Nanobody binding to a Streptomycetaceae peptidoglycan binding-like domain

The surface covered by the starting nanobody centers on a helix near the C-terminus of the target, a peptidoglycan binding-like domain-containing protein from Streptomycetaceae. It extends onto neighboring loops and the N-terminal stretch. All structures and binding outcomes here are computed from models of the complex, and none is measured.

Target sequence: MTKQPPATVTTTRVAPPENPVPRGPANSCNYTSSRPTIRRGSSGAAVQQAQCYLNLSMTGVSMPEDGDFGPVTEAATRRFQRCAGITVDGLIGPQTWSYLIYWADSSTYLC

Starting nanobody: QVQLQESGGGLVQAGGSLRLSCAASGRTSDIDILGWYRQAPGKERELVATINNYGATNYADSVRGRFTIARDNAKNTVYLQMNSLNPEDTAVYYCNAVRLDFETYEPYDYWGQGTQVTVSS

Backbone model:
Amino acid sequence: MTKQPPATVTTTRVAPPENPVPRGPANSCNYTSSRPTIRRGSSGAAVQQAQCYLNLSMTGVSMPEDGDFGPVTEAATRRFQRCAGITVDGLIGPQTWSYLIYWADSSTYLC
Amino acid sequence: QVQLQESGGGLVQAGGSLRLSCAASGRTSDIDILGWYRQAPGKERELVATINNYGATNYADSVRGRFTIARDNAKNTVYLQMNSLNPEDTAVYYCNAVRLDFETYEPYDYWGQGTQVTVSS
């Protein structure tokens, strides 16, 4: 299964893209814009946001977006990090947040 | 500023192989993910393959096992080796580079101009 990519693009970082069609399917992860470092034991809207991104970015991941960073969320985080080729520590810091946002918006599942 | 230039497209018969190249220039140290997308007539642009700074790769299901993405950091170049081509692979192929931003957390994309690949039956 593939998500649909953006229809238009930009080749420069100075000018914003002239893209009337969004990148891939719009994701529905709208719990919070906050990006604190979260981990096993964290709770709240940022955890719901991460759970939502994890569900969208990987096949076979469909956890409740309950805002409780438990063992299932930690395992999904580690799987995401391994597939993305970034630090596998089960923590969601700035690097993992950036990759989660990229893959949740992607036309293709990460893994 | 990052500039991307694709090359290697062309006409190939079904079952054949083709290798695309994408040379990156400018401020390439900020790029986190390099990749290839394609757009066939009447279809939306779709992701084909990506590779990040640590060598992790991802492929669309339709090309997995047939296409290989690789990068040569010394030449700032990313390649797409395309084997076992079929007419459904006919498309314009675009090189893509992504900067990940820790302040906005929004990906910022750079795109090449595209190179045509046509697979005849």
């Amino acid at each position: 299964m593939t998500k649909q990519p953006p229809a238009t693009v930009t080749t420069t970082r100075v000018a914003p893209p002239e893209n009337p069609v969004p990148r891939g399917p719009a994701n529905s992860c709208n719990y919070t814009s906050s990006r604190p470092t979260i981990r096993r034991g964290s709770s709240g809207a940022a955890v719901q946001q991460a759970q939502c991104y994890l569900n969208l970015s990987m096949t076979g991941v469909s956890m409740p977006e309950d805002g409780d960073f438990g063992p299932v969320t930690e395992a999904a985080t580690r799987r995401f990090q391994r597939c993305a080729g970034i630090t596998v520590d089960g923590l969601i810091g700035p690097q993992t947040w950036s990759y989660l946002i990229y893959w949740a918006d992607s036309s293709t599942y990460l893994c | 500023q990052v500039q991307l230039q694709e090359s290697g497209g062309g006409l190939v018969q079904a079952g054949g192989s083709l290798r695309l190249s994408c040379a990156a220039s400018g401020r390439t140290s900020d790029i986190d993910i390099l990749g290839w997308y394609r757009q066939a007539p009447g279809k939306e642009r779709e992701l084909v393959a990506t590779i990040n700074n640590y060598g992790a790769t991802n492929y669309a299901d339709s090309v997995r096992g047939r296409f290989t993405i690789a990068r040569d950091n010394a030449k700032n170049t990313v390649y797409l080796q395309m084997n076992s081509l079929n007419p459904e692979d006919t498309a314009v192929y675009y090189c893509n580079a992504v900067r990940l931003d820790f302040e906005t957390y929004e990906p910022y994309d750079y795109w090449g101009q595209g190179t045509q690949v046509t697979v005849s039956s």

Numbering runs sequentially along each chain, without an antibody scheme. Initially, binder CDR1 and CDR3 lie against target P94 to Y102, while CDR2 reaches target A84, G85, W103 and L110. Every substitution is made in the current lead, which at first is the starting nanobody.

For the Y110P variant, predicted affinity falls sharply. Binder Y110, at the end of CDR3, has no steady target contact, yet proline leaves no reliable pose. Its constrained backbone may distort the base of the loop.

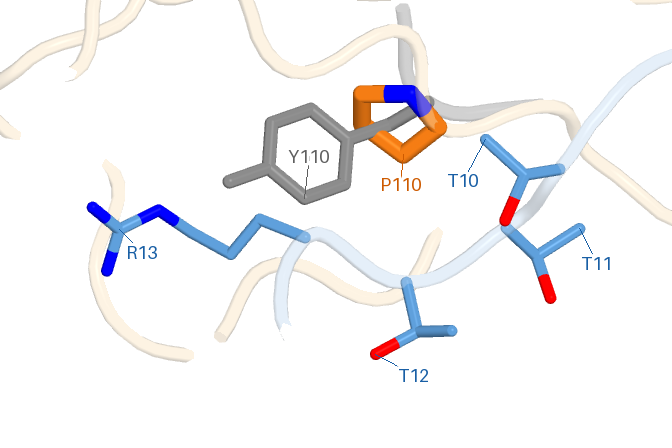
Y110P beside target T10 to R13, with the old side chain gray, the new one orange and target residues blue. Only one of the repeated predictions is pictured each time, with dashes for its possible hydrogen bonds; the description keeps to bonds found in a majority of the models.

Under R99P, modeled affinity goes far down. Binder R99 in CDR3 also lacks a lasting contact, and this candidate cannot be placed with confidence. Proline removes a backbone hydrogen-bond donor and could disturb the adjacent binder V98 and L100, which both touch the target.

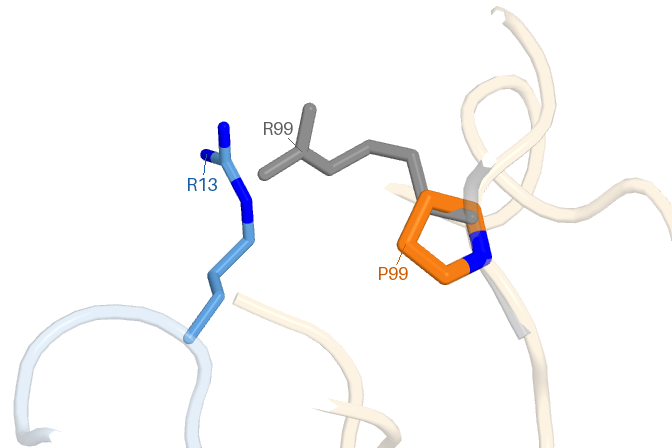
R99P near target R13.

Per the model, L100V probably lowers affinity. In CDR3, leucine lies against target S98 and Y99, whereas the shorter valine reaches only S98. The pose moves and binder F102 leaves target P94, Q95 and S98. A new contact between binder Y108 and target P22 apparently does not compensate.

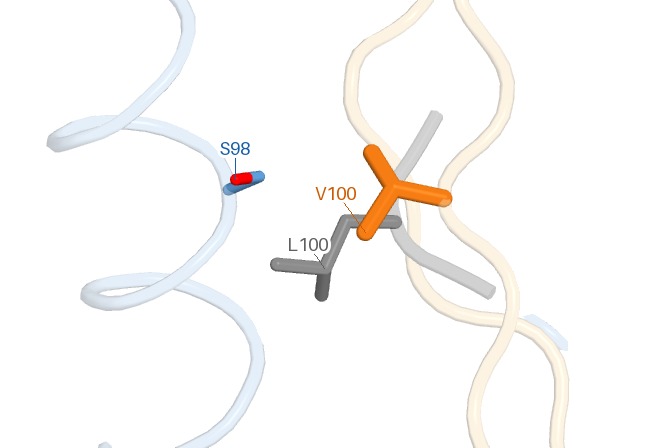
L100V with target S98.

N58H is a predicted gain for binding. The CDR2 asparagine touches target W103 and hydrogen-bonds to the backbone of target L110. In an adjusted pose, histidine rests against both residues, suggesting that a flat ring fits this hydrophobic spot better than a small amide. This candidate becomes the current lead.

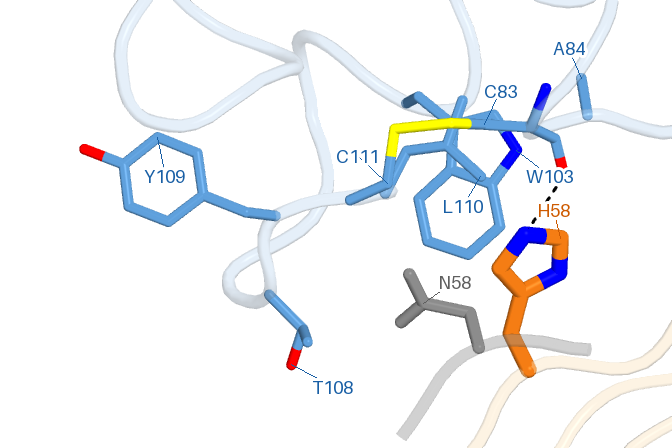
N58H among target residues including W103, Y109 and L110.

For the N52L variant, computed affinity falls steeply relative to the new lead. Binder N52 in CDR2 hydrogen-bonds to target Y99 and the backbone of target A84. A leucine side chain can form neither bond, which may be why no dependable pose emerges.

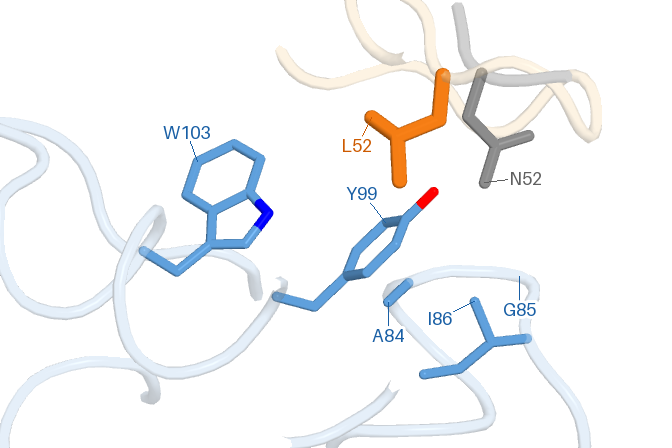
N52L facing target A84, G85 and Y99.

Under L100Y, expected affinity goes down greatly. The leucine's packing against target S98 and Y99 gives way to an uncertain pose. With valine apparently too short and tyrosine perhaps too bulky, this site seems selective for size.

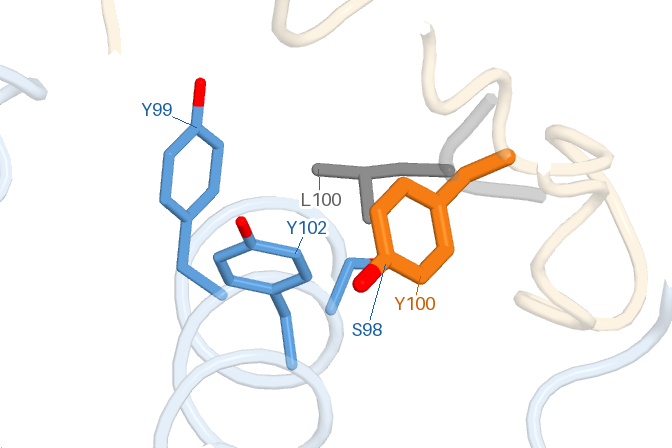
L100Y beside target S98, Y99 and Y102.

According to the model, Y105L probably weakens binding. Binder Y105 in CDR3 spans target R35, P94, W97, S98 and I101, while leucine retains only R35 and W97. The binder repositions, and its F102 loses target P94 and Q95. The broad ring likely covers this patch in a way a branched side chain cannot.

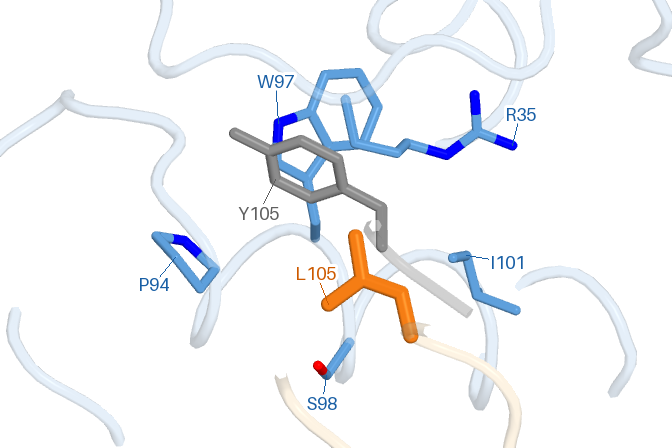
Y105L with target R35, P94, W97, S98 and I101.

E106L is roughly binding-neutral in the prediction. The CDR3 glutamate has no stable contact in the current lead, and leucine picks up target P22. Meanwhile binder F102 loses target Q95, and binder Y105 loses target S98 and I101. These changes may cancel, and the lead keeps its glutamate.

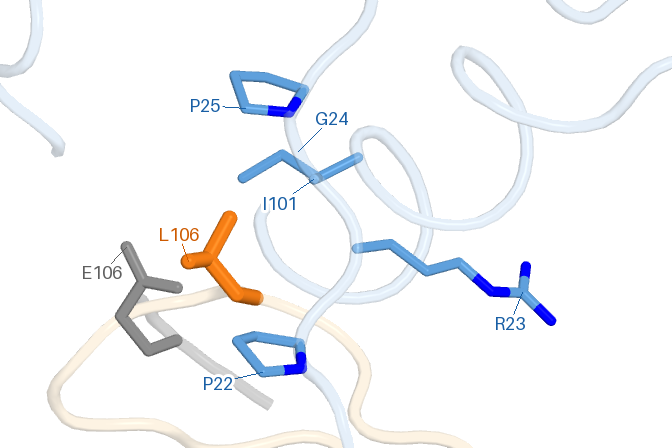
E106L near target P22 to P25 and I101.

For the D32L variant, predicted affinity drops markedly. The CDR1 aspartate only grazes target Y99, whereas leucine presses against target S98 and Y99. The pose changes, adding contacts from binder Y37, N52 and Y54, but binder L100 loses target Y99 and binder F102 loses target P94 and Q95. The new leucine may compete with CDR3 for the same stretch of helix.

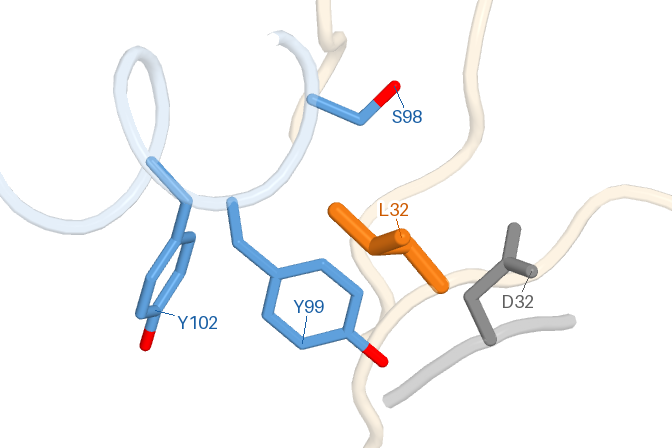
D32L beside target S98, Y99 and Y102.

Under Y110S, modeled affinity goes down. Neither tyrosine nor serine holds a steady target contact at this position. The binder shifts and its framework Y37 gains a hydrogen bond to target Y102, so the contacts do not explain the decline.

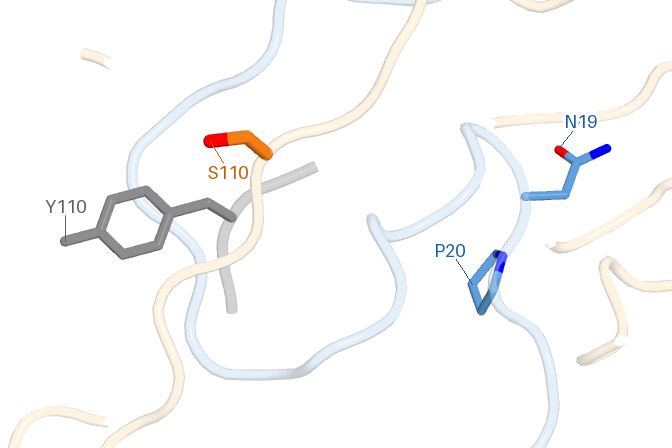
Y110S near target N19 and P20.

Per the model, E106W probably leaves affinity about unchanged. Unlike glutamate, tryptophan reaches target I101, but binder Y105 gives up target I101 and S98. The large ring seems to trade contacts with its neighbor, and it is not carried forward.

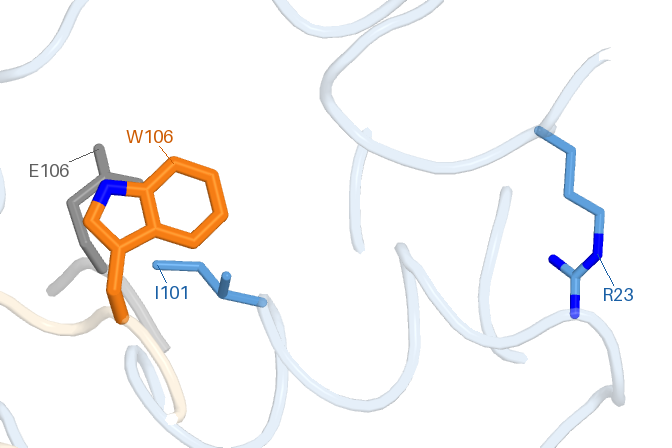
E106W with target R23 and I101.

N52V is a large predicted loss for binding. Valine only brushes target A84, G85 and Y99, without the asparagine's hydrogen bonds. Together with N52L, this suggests that the site needs a polar group more than hydrophobic filling.

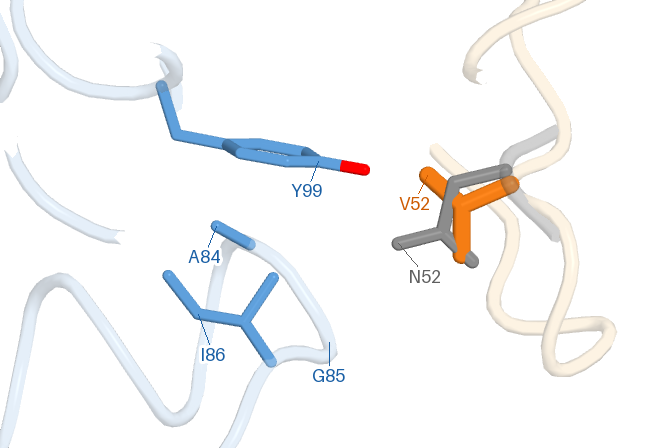
N52V facing target A84, G85, I86 and Y99.

For the P107Q variant, computed affinity falls heavily. In the current lead, this CDR3 proline sits against target R23. With glutamine the model finds no trustworthy pose, so the contacts offer little explanation.

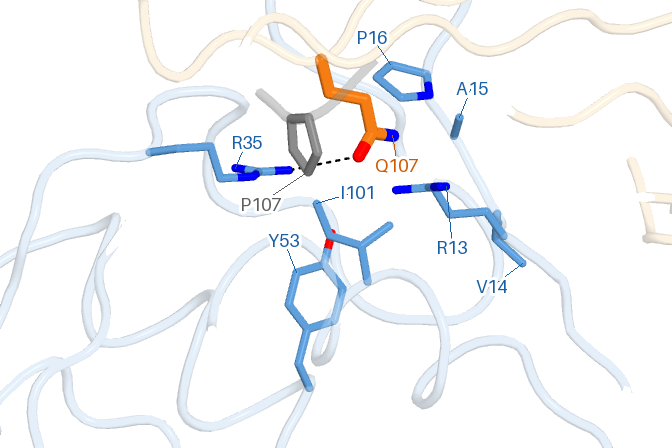
P107Q with target residues including R13, R35 and I101.

Under Y105W, expected affinity goes down sharply. Tryptophan keeps the tyrosine's contacts with target R35, P94, W97 and I101 but misses S98. The pose moves, and binder F102 loses target Q95. The penalty is large for such modest changes, perhaps because the bigger ring fits awkwardly or lacks the hydroxyl.

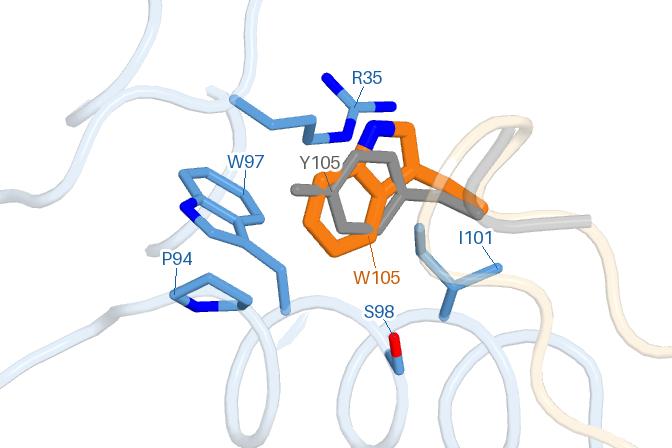
Y105W against target R35, P94, W97, S98 and I101.

In the model, Y105Q probably lowers affinity a great deal. The tyrosine's wide contact with target R35 and the helix is replaced by an unresolved pose. A flexible amide presumably cannot stand in for the ring, and tyrosine outperforms every alternative tried here.

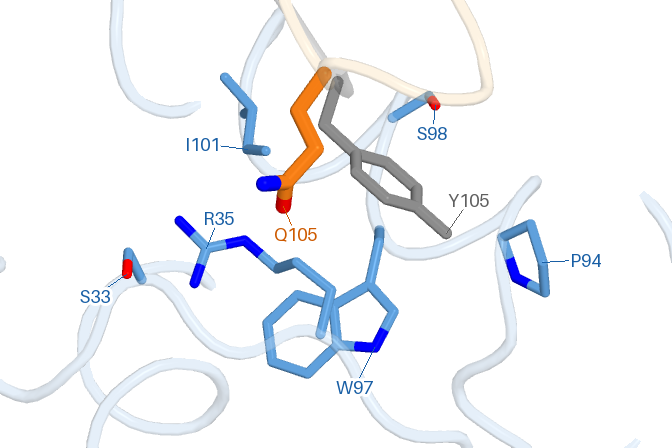
Y105Q near target R35, P94 and W97.

Y110H is a major modeled loss for binding. Histidine, like tyrosine, makes no persistent contact with the target. Keeping a ring is evidently not enough, though the contacts do not show why.

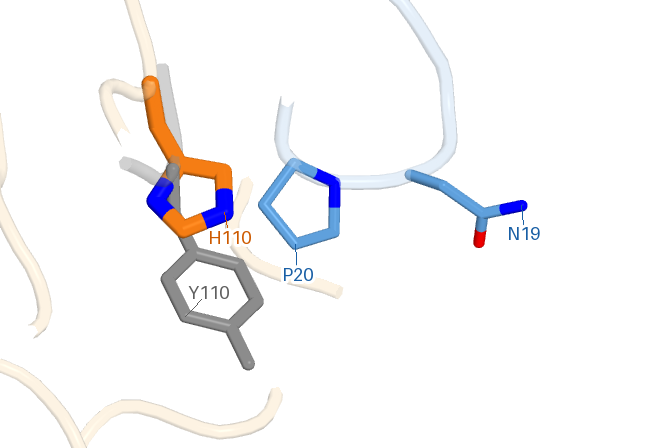
Y110H near target N19 and P20.

For the I33L variant, predicted affinity falls. The CDR1 isoleucine touches target Y99 and Y102, while leucine keeps only Y102. In the altered pose, binder Y37 hydrogen-bonds to target Y102 and binder Y105 loses target S98. Since the two side chains are isomers, the position of the branch probably matters.

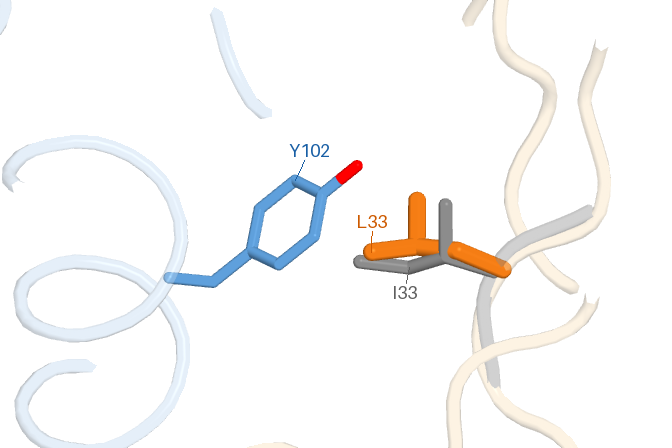
I33L with target Y102.

Under Y110L, computed affinity goes far down. Although the tyrosine has no regular target contact to lose, leucine yields no credible pose. Proline, serine, histidine and leucine all fare worse here, so tyrosine may support the shape of CDR3 or make fleeting contacts.

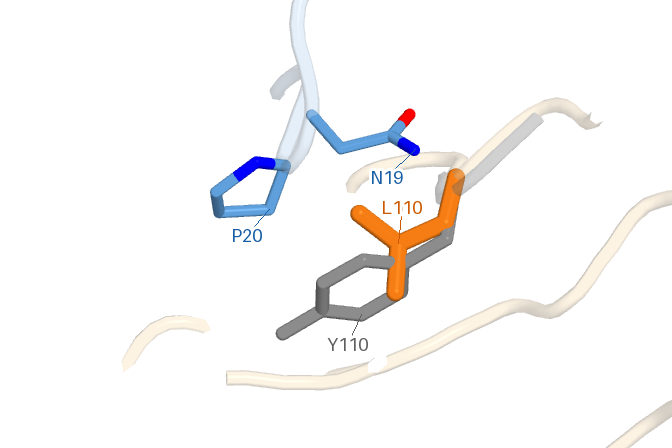
Y110L near target N19 and P20.

Per the model, P107R probably boosts affinity. Proline touches target R23, whereas arginine lies against target Y102 in a shifted pose, and binder Y105 releases target S98 and I101. Arginine's flat, positively charged tip can pair well with an aromatic ring. That could explain why it helps where neutral glutamine does not. This candidate becomes the current lead.

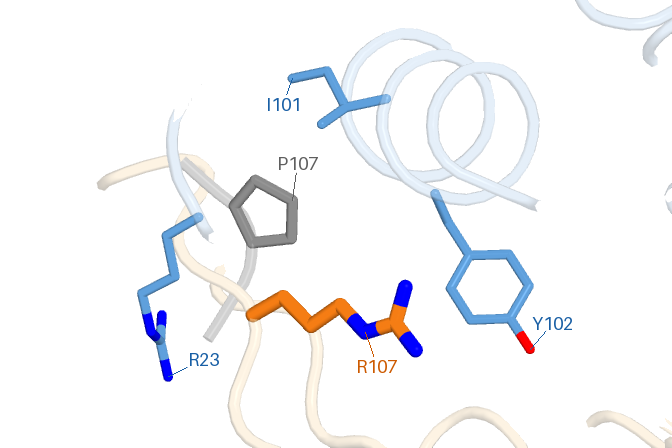
P107R with target R23, I101 and Y102.

The best design overall carries N58H and P107R. It is predicted to bind far better than the starting nanobody, and its interface is modeled with confidence. In that complex, binder H58 also hydrogen-bonds to the backbone of target Y109 and L110, and binder N52 to the backbone of target A84 and G85. Binder Y54 hydrogen-bonds to target Q95, and binder Y110 touches target R13.

Final nanobody: QVQLQESGGGLVQAGGSLRLSCAASGRTSDIDILGWYRQAPGKERELVATINNYGATHYADSVRGRFTIARDNAKNTVYLQMNSLNPEDTAVYYCNAVRLDFETYERYDYWGQGTQVTVSS

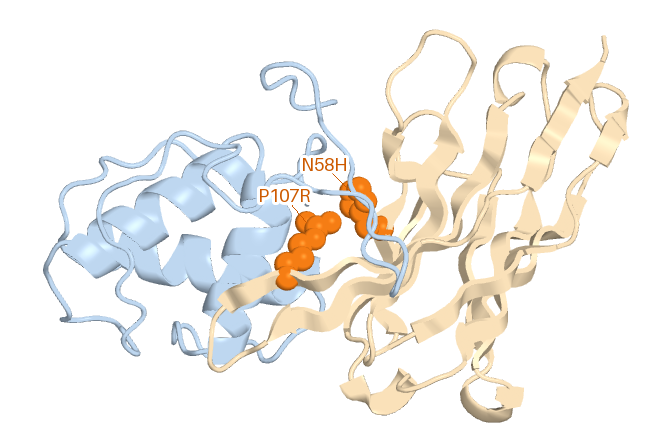
The final complex, with the target pale blue, the binder pale orange and the substituted side chains as orange spheres.

Against this target, the predictions favor closely fitted side chains along the helix. These are binder I33 on target Y99 and Y102, binder L100 on target S98 and Y99, and binder Y105 on target R35, P94 and W97. Binder F102, never substituted, covers target P94, Q95 and S98 and loses contacts in several weaker candidates. Beside the helix, the models prefer asparagine at binder position 52 for backbone hydrogen bonds and histidine at 58 against target W103 and L110. Arginine is favored at binder position 107, against target Y102.

The predictions argue against hydrophobic replacements at binder positions 32 and 52, resizing binder L100 or Y105, proline at binder position 99 and glutamine at 107. They also favor retaining binder Y110 despite its sparse contacts. Binder position 106 tolerates leucine or tryptophan, with no clear predicted benefit.